Researcher: The starting design is a nanobody against a copper-binding protein.

Target: MRTIFLSALVGASVSFASYTVQANQTWQGHGVVQSISDSAVMLRHEAIPELKWPAMTMPFTLSAGATLNDAKPGDEVTFTLERAGDGFQIISLTPAR

Nanobody: QVQLQESGGGLVEAGGSLRLSCLGSGLSISGYLMGWFRQAPGKEREFVASISSSGGRTNYADSVKGRFTISRDNAKNTVYLQMSSLKPEDTAVYYCAGFSPDSPAVWGQGTQVTVSS

Predicted structure:
């Protein structure tokens, strides 16, 4: 009861706080949805200067559990990108309504 | 200093073929997702094709699927776009690009492709 409970309690508290401080880097962009499937979205988007991306149309992989907020082809959206290995994935689309 | 350099563009008749090359110079492409984009006058730059860093996954715009093939040779530090069954609508400046979450995107200067009817 002595050392085991103290170690578990302290480790759990500190570890979770440490993990929440080190969130994945994200980027925001704005664009128009061209098409959506279960796994990808085609966006005609405005420039994203942080990434040196000009305005362009390109596909993005959707993360598992991405929040789509009923976005549909033709919608103007704000989108959030997140690191996914060597690349990027969309974690949310938010229609401007 | 140019880090990506496209070559192989030119004038070709409809139905013809071209092979574009993109050479890394001072940049190793092996850690990058590599892509081809194109831009016609008065239009935004649009995605054509991409290839994962290992070469195991490719993607194509619907407008080029079945006609264009992207490939890479990491040992030669080069990405290719084999274009077949070319149409006047394929006329554009073609850009090579490299993407990584760990660094800003890298873009080539572009190579003109003109498809005459």
């Amino acid at each position: 009861m002595r050392t085991i409970f103290l170690s578990a309690l302290v480790g759990a508290s500190v570890s979770f706080a440490s993990y929440t401080v080190q969130a994945n880097q994200t980027w925001q962009g704005h664009g128009v949805v061209q098409s959506i499937s279960d796994s990808a979205v085609m966006l005609r988007h405005e420039a994203i200067p942080e990434l040196k991306w000009p305005a362009m149309t390109m596909p993005f992989t959707l993360s598992a559990g991405a929040t789509l907020n009923d976005a549909k082809p033709g919608d103007e959206v704000t989108f959030t990108l997140e690191r996914a290995g060597d690349g990027f994935q969309i974690i949310s689309l938010t229609p401007a309504r | 200093q140019v880090q990506l350099q496209e070559s192989g563009g030119g004038l070709v008749e409809a139905g013809g073929s071209l092979r574009l090359s993109c050479l890394g110079s001072g940049l190793s492409i092996s850690g990058y997702l590599m892509g081809w984009f194109r831009q016609a006058p008065g239009k935004e730059r649009e995605f054509v094709a991409s290839i994962s860093s290992s070469g195991g996954r490719t993607n194509y715009a619907d407008s080029v699927k079945g006609r264009f093939t992207i490939s890479r040779d990491n040992a030669k530090n080069t990405v290719y776009l084999q274009m077949s069954s070319l149409k006047p609508e394929d006329t554009a400046v073609y850009y090579c690009a490299g993407f990584s979450p760990d660094s800003p995107a890298v873009w080539g200067q572009g190579t003109q492709v003109t498809v005459s009817s």

How does it sit?

Modeller: The complexes are modelled, so every structure and outcome is computed rather than measured. Numbering runs sequentially along each chain. The binder's framework, through Phe37, Arg45, Phe47 and Trp107, lies along the target's Pro54 to Pro59. CDR3 meets target Leu51 to Trp53, Arg83 and Asp86 to Phe88, while CDR2's Ser53 hydrogen-bonds to target Asp86.

Researcher: Is the Arg57Ser design a stronger binder than the start?

Modeller: Yes, it is predicted to be stronger and becomes the incumbent. Neither residue at this CDR2 position steadily touches the target. Elsewhere, contacts with target Met42, Pro59 and Trp27 appear while two framework hydrogen bonds go, so any benefit seems indirect.

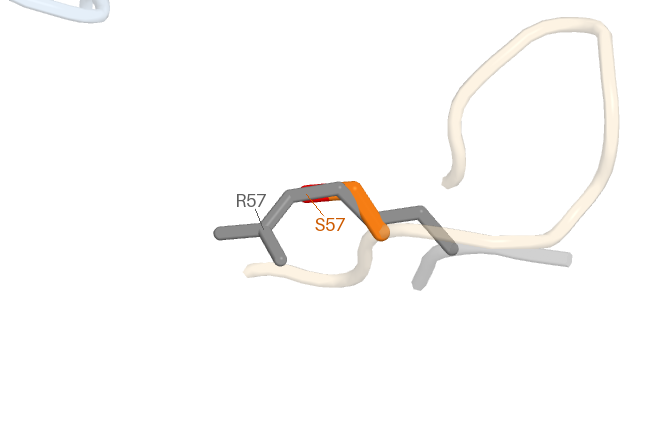
Arg57Ser, with no target residue near enough to draw; close-ups show old side chains gray, new ones orange and target residues blue. Dashes in these pictures mark polar contacts in a single prediction; the text follows the consensus of the predictions, so the two can differ.

Researcher: Does Ser50Val/Pro104Trp damage the interface?

Modeller: Yes, predicted binding suffers badly. Ser50 in CDR2 grazed target Pro59, and Pro104 in CDR3 rested against target Lys52. The design has no reliable placement, and either substitution could be responsible.

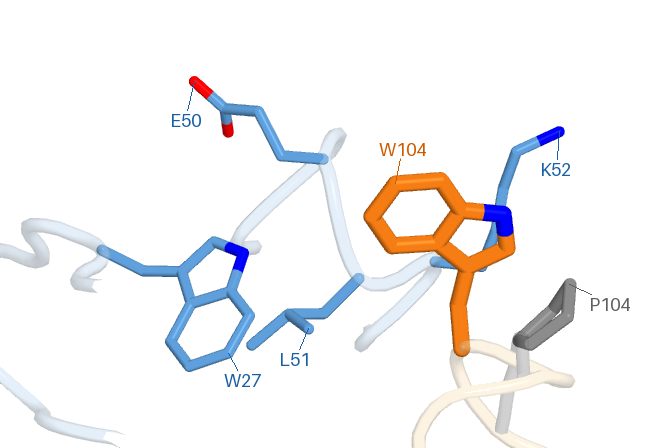
Pro104Trp overlaid on the earlier pose, with target Trp27 and Glu50 to Lys52.

Researcher: How does Leu33Lys/Asp102Thr compare with the incumbent?

Modeller: It outperforms it in the predictions, and both substitutions stay. In CDR1, Leu33 brushed target Met58, whereas Lys33 lies against target Asp86, plausibly helped by opposite charges. Thr102 gives up CDR3's salt bridge to target Arg83, so that bridge appears dispensable.

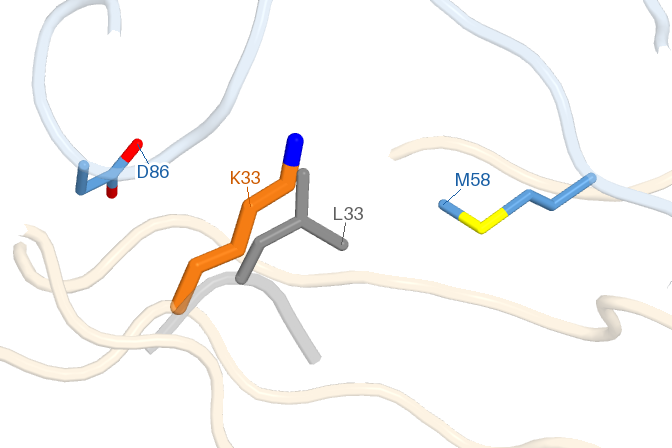
Leu33Lys with target Met58 and Asp86.

Researcher: Is Phe99Tyr/Ala105Asp stronger than the incumbent?

Modeller: No, it is predicted to be much weaker, with no dependable pose. In CDR3, Phe99 packed against target Trp53, while Ala105 touched target Lys52 and shared a backbone hydrogen bond with Leu51. Added polarity may be unwelcome at either site.

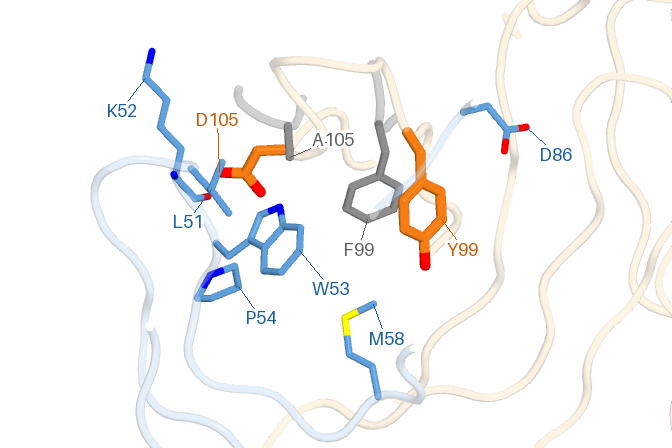
Phe99Tyr/Ala105Asp with target Leu51 to Pro54, Met58 and Asp86.

Researcher: Does Phe99Ser/Ser103Asp harm the interface?

Modeller: No, predicted binding benefits, making this the incumbent. Ser99 trades the packing against target Trp53 for glancing contacts with Arg83 and Asp86 to Phe88. Position 103, previously without a steady partner, gains a backbone hydrogen bond to target Arg83. CDR3 may settle better there, though neither substitution earns individual credit.

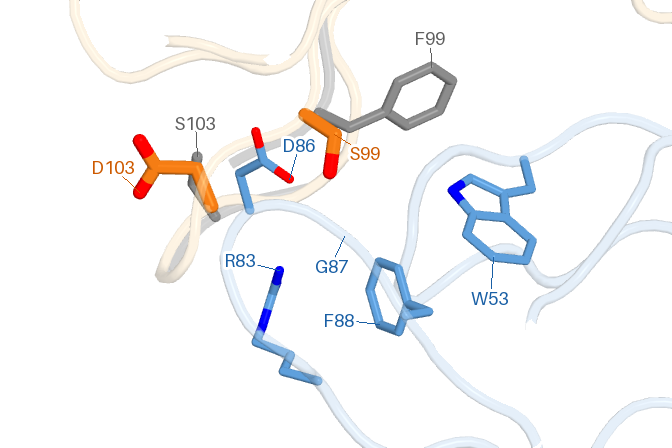
Phe99Ser/Ser103Asp with target Trp53, Arg83 and Asp86 to Phe88.

Researcher: Where does Ser53Trp/Thr102Ser stand against the incumbent?

Modeller: Its predicted affinity falls far short. Tryptophan keeps the backbone hydrogen bond to target Asp86 but replaces serine's second bond with packing, probably a poor trade beside a carboxylate. Position 102 grazes target Arg83 either way, though its substitution may contribute.

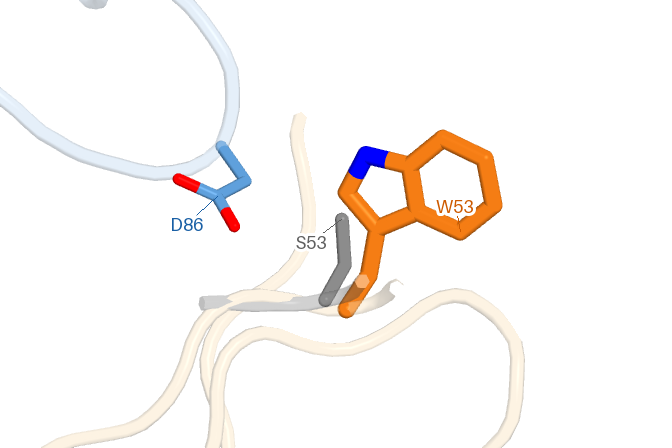
Ser53Trp with target Asp86.

Researcher: Does Ser99Arg/Pro104Tyr bind more strongly?

Modeller: No, modelled binding is far weaker, and no convincing pose emerges. Ser99 sat lightly by target Arg83 and Asp86 to Phe88, and Pro104 nestled against target Leu51 and Lys52. Both replacements are larger and could crowd CDR3.

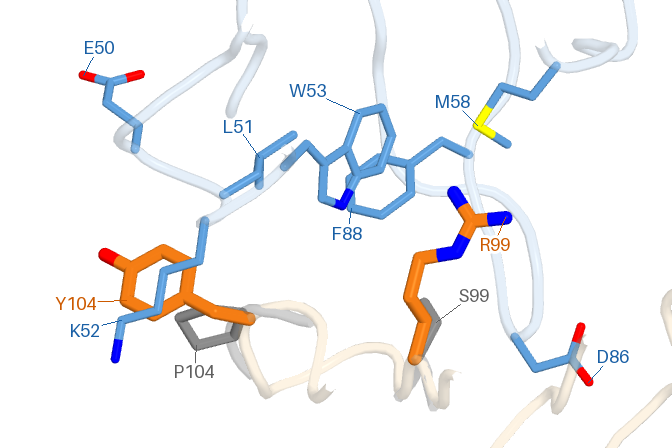
Ser99Arg/Pro104Tyr with target Glu50 to Trp53, Met58, Asp86 and Phe88.

Researcher: Does Pro104Trp alone damage the interface?

Modeller: Yes, severely, according to the prediction, which again leaves the pose uncertain. This substitution is enough by itself. Proline's compact ring probably both fits against target Leu51 and Lys52 and restrains the loop in a way tryptophan cannot.

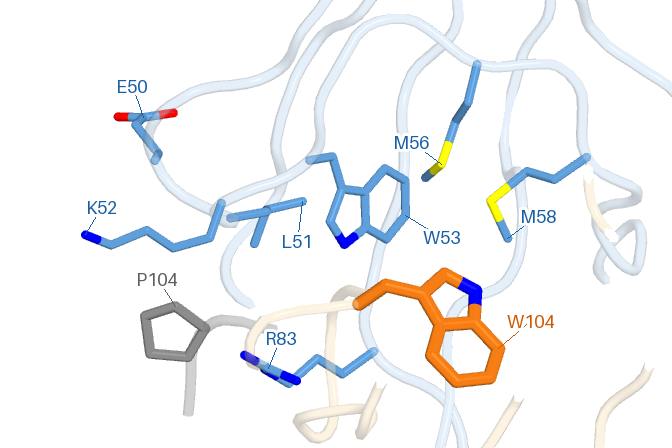
Pro104Trp overlaid on the earlier pose, with target Glu50 to Trp53, Met56, Met58 and Arg83.

Researcher: How does Ser53Asp/Ser100Asp compare?

Modeller: It falls well below the incumbent in computed affinity. Asp53 keeps the backbone bond to target Asp86 but loses the other and brings like charges together, suggesting repulsion. In CDR3, positions 100 and 103 lose their backbone bonds to target Arg83, and Ala105 loses its bond to target Leu51.

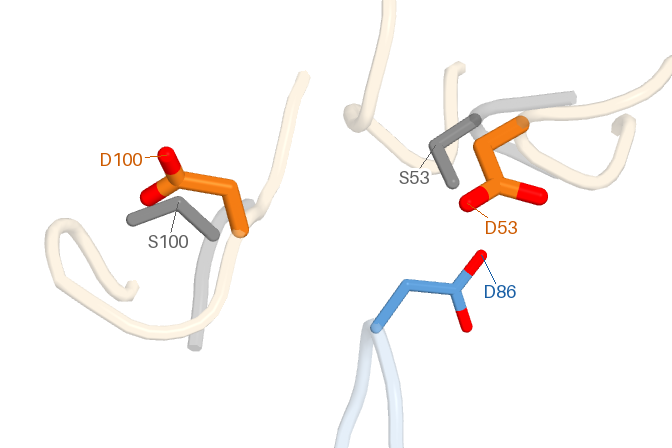
Ser53Asp/Ser100Asp with target Asp86.

Researcher: Is Thr102Asn/Ala105Tyr a stronger binder?

Modeller: No, it is expected to be much weaker. Asn102 skims target Arg83 as threonine did. Tyr105 keeps the backbone bond to target Leu51 but packs against Trp53 instead of Lys52. These modest shifts don't explain so large a drop.

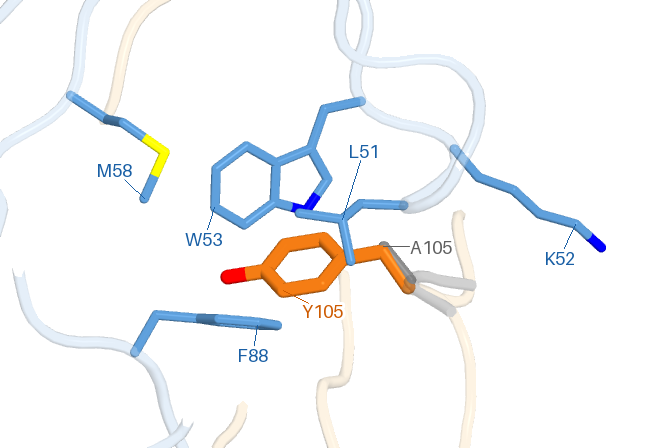
Ala105Tyr with target Leu51 to Trp53, Met58 and Phe88.

Researcher: Does Pro101Asp/Ala105Tyr hurt the interface?

Modeller: Yes, predicted binding suffers heavily. Asp101 preserves proline's backbone bond to target Arg83, but Tyr105 reaches target Trp53 and loses both Leu51 and Lys52. That loss may matter, as may a looser loop without proline.

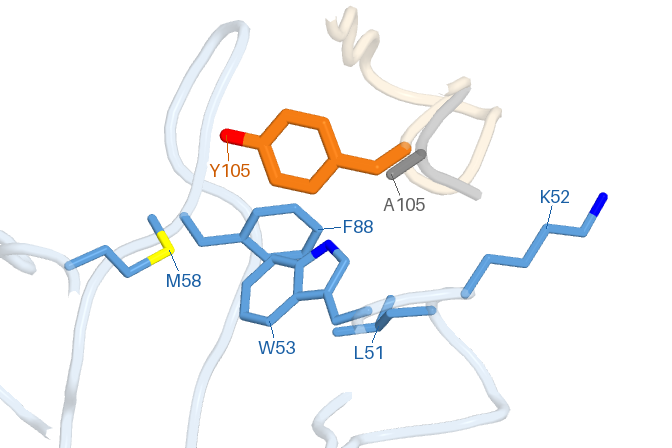
Ala105Tyr with target Leu51 to Trp53, Met58 and Phe88.

Researcher: How does Asn59Asp measure up?

Modeller: It falls short of the incumbent in the predictions. Both residues at this CDR2 position only brush the target's Pro59, so the contacts leave the result unexplained.

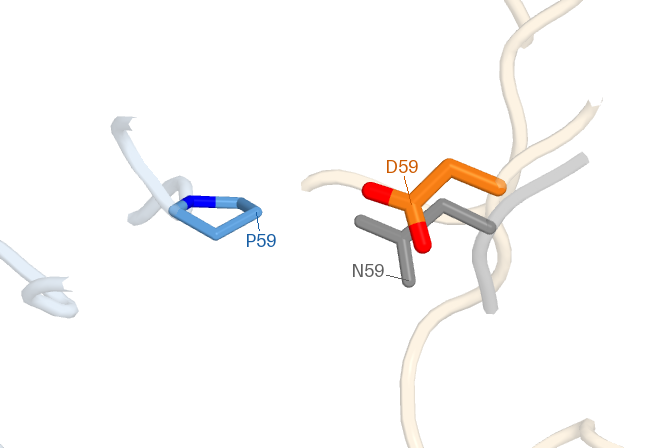
Asn59Asp with target Pro59.

Researcher: Is Pro104Gln/Ala105Ser stronger?

Modeller: No, it is computed to be far weaker. Gln104 still touches target Lys52 and hydrogen-bonds to the backbone of Glu50, while Ser105 bonds to target Trp53. Both lose target Leu51, and the new polar contacts apparently don't compensate.

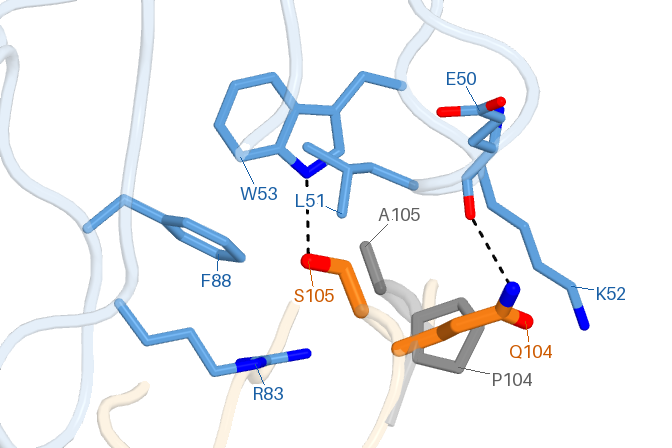
Pro104Gln/Ala105Ser with target Glu50 to Trp53, Arg83 and Phe88.

Researcher: Does Lys33Glu/Ser99Gly damage the interface?

Modeller: Yes, predicted binding suffers greatly, with no trustworthy pose. Glutamate reverses the charge that lay against target Asp86, and glycine may loosen CDR3 where serine skirted that same target loop. Either could contribute.

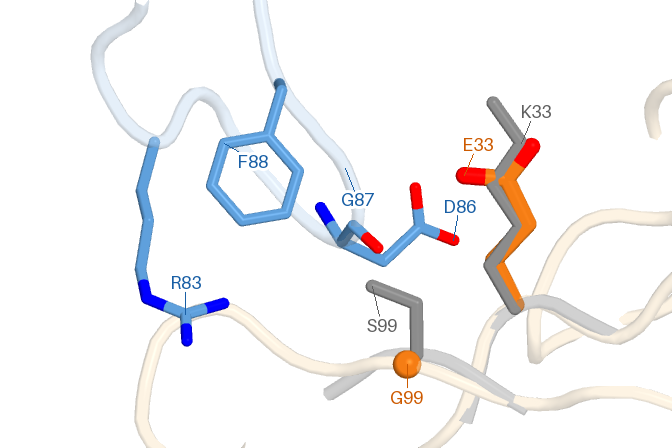
Lys33Glu/Ser99Gly overlaid on the earlier pose, with target Arg83 and Asp86 to Phe88.

Researcher: How does Ala105Phe compare with the incumbent?

Modeller: Its predicted affinity is lower. The ring packs against target Trp53, but both Phe105 and Pro104 lose target Leu51 and Lys52. Bulk seems to displace this part of CDR3, and gains at target Ala55, Gly85 and Asp86 don't make up for it.

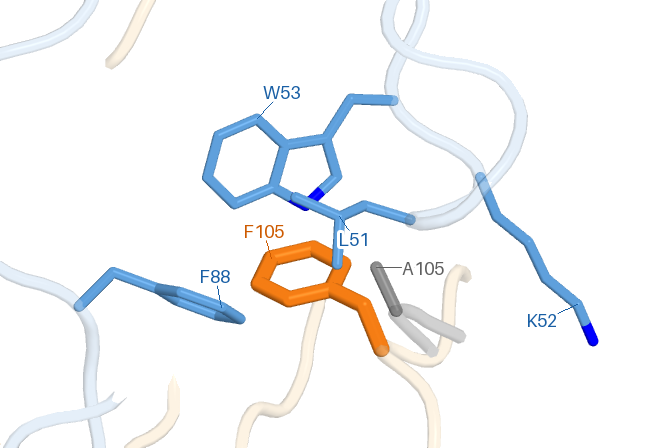
Ala105Phe with target Leu51 to Trp53 and Phe88.

Researcher: Is Ser100Glu/Pro104Tyr the stronger binder?

Modeller: No, it is predicted to be much weaker. Glu100 and Asp103 lose the backbone bonds to target Arg83, and Tyr104 leaves target Leu51 and Lys52 for Met58. Binder Ser53 also loses a bond to target Asp86, suggesting a wider shift.

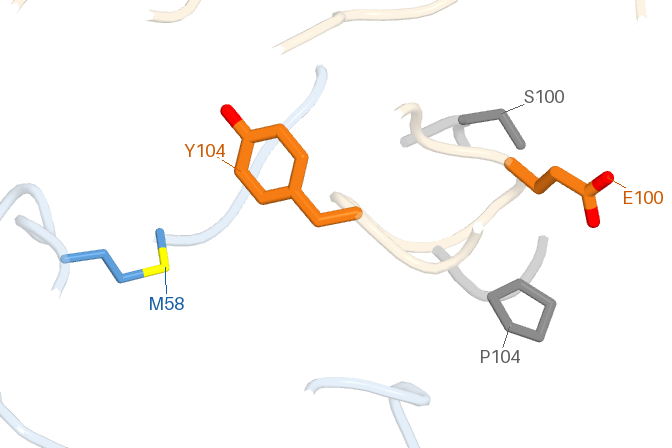
Ser100Glu/Pro104Tyr with target Met58, the earlier binder overlaid on the new pose.

Researcher: Does Lys33Asp harm the interface?

Modeller: Yes, predicted binding drops sharply, and no placement is reliable. Lysine lay against target Asp86, so aspartate probably turns attraction into repulsion. That also fits the design containing Glu33.

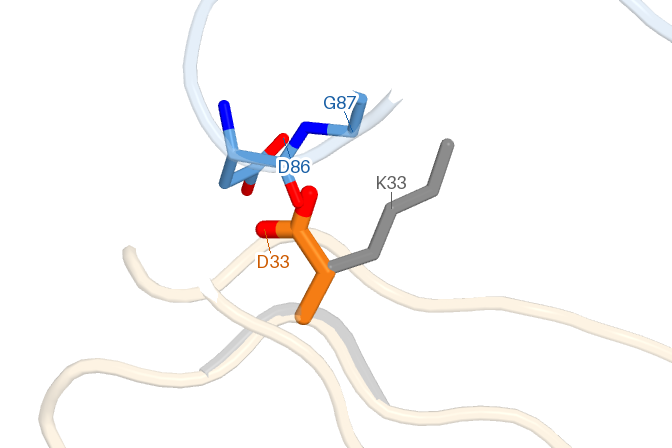
Lys33Asp overlaid on the earlier pose, with target Asp86 and Gly87.

Researcher: Which design is best overall?

Modeller: Leu33Lys/Arg57Ser/Phe99Ser/Asp102Thr/Ser103Asp, which has a confidently modelled interface and is predicted to bind far better than the start.

Its sequence: QVQLQESGGGLVEAGGSLRLSCLGSGLSISGYKMGWFRQAPGKEREFVASISSSGGSTNYADSVKGRFTISRDNAKNTVYLQMSSLKPEDTAVYYCAGSSPTDPAVWGQGTQVTVSS

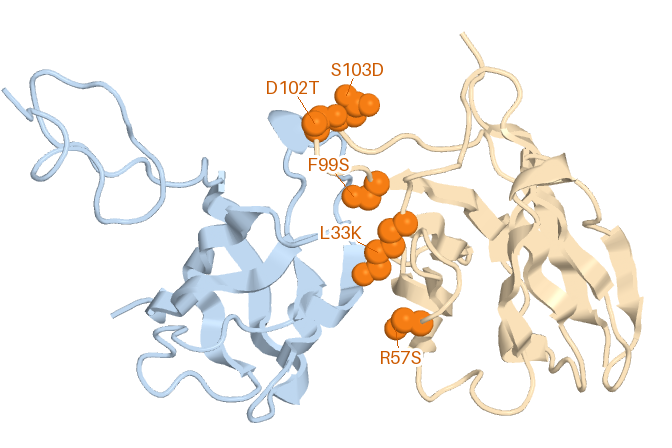
The final complex, target pale blue and binder pale orange, with changed side chains as orange spheres.

Researcher: What does this target want from a binder?

Modeller: The predictions favor keeping the framework's Phe37, Arg45, Phe47 and Trp107 along target Pro54 to Pro59, combining nonpolar packing with backbone bonds to Thr57. Facing target Asp86, they favor a positive Lys33 and a small hydrogen-bonding Ser53, and disfavor acids.

In CDR3, they favor Ser100, Pro101 and Asp103 holding target Arg83 through backbone hydrogen bonds, with a small serine at 99. Compact Pro104 and Ala105 suit target Leu51 and Lys52. Avoid larger or more polar residues at those two binder positions: every design altering either is predicted to bind worse, even when it adds contacts.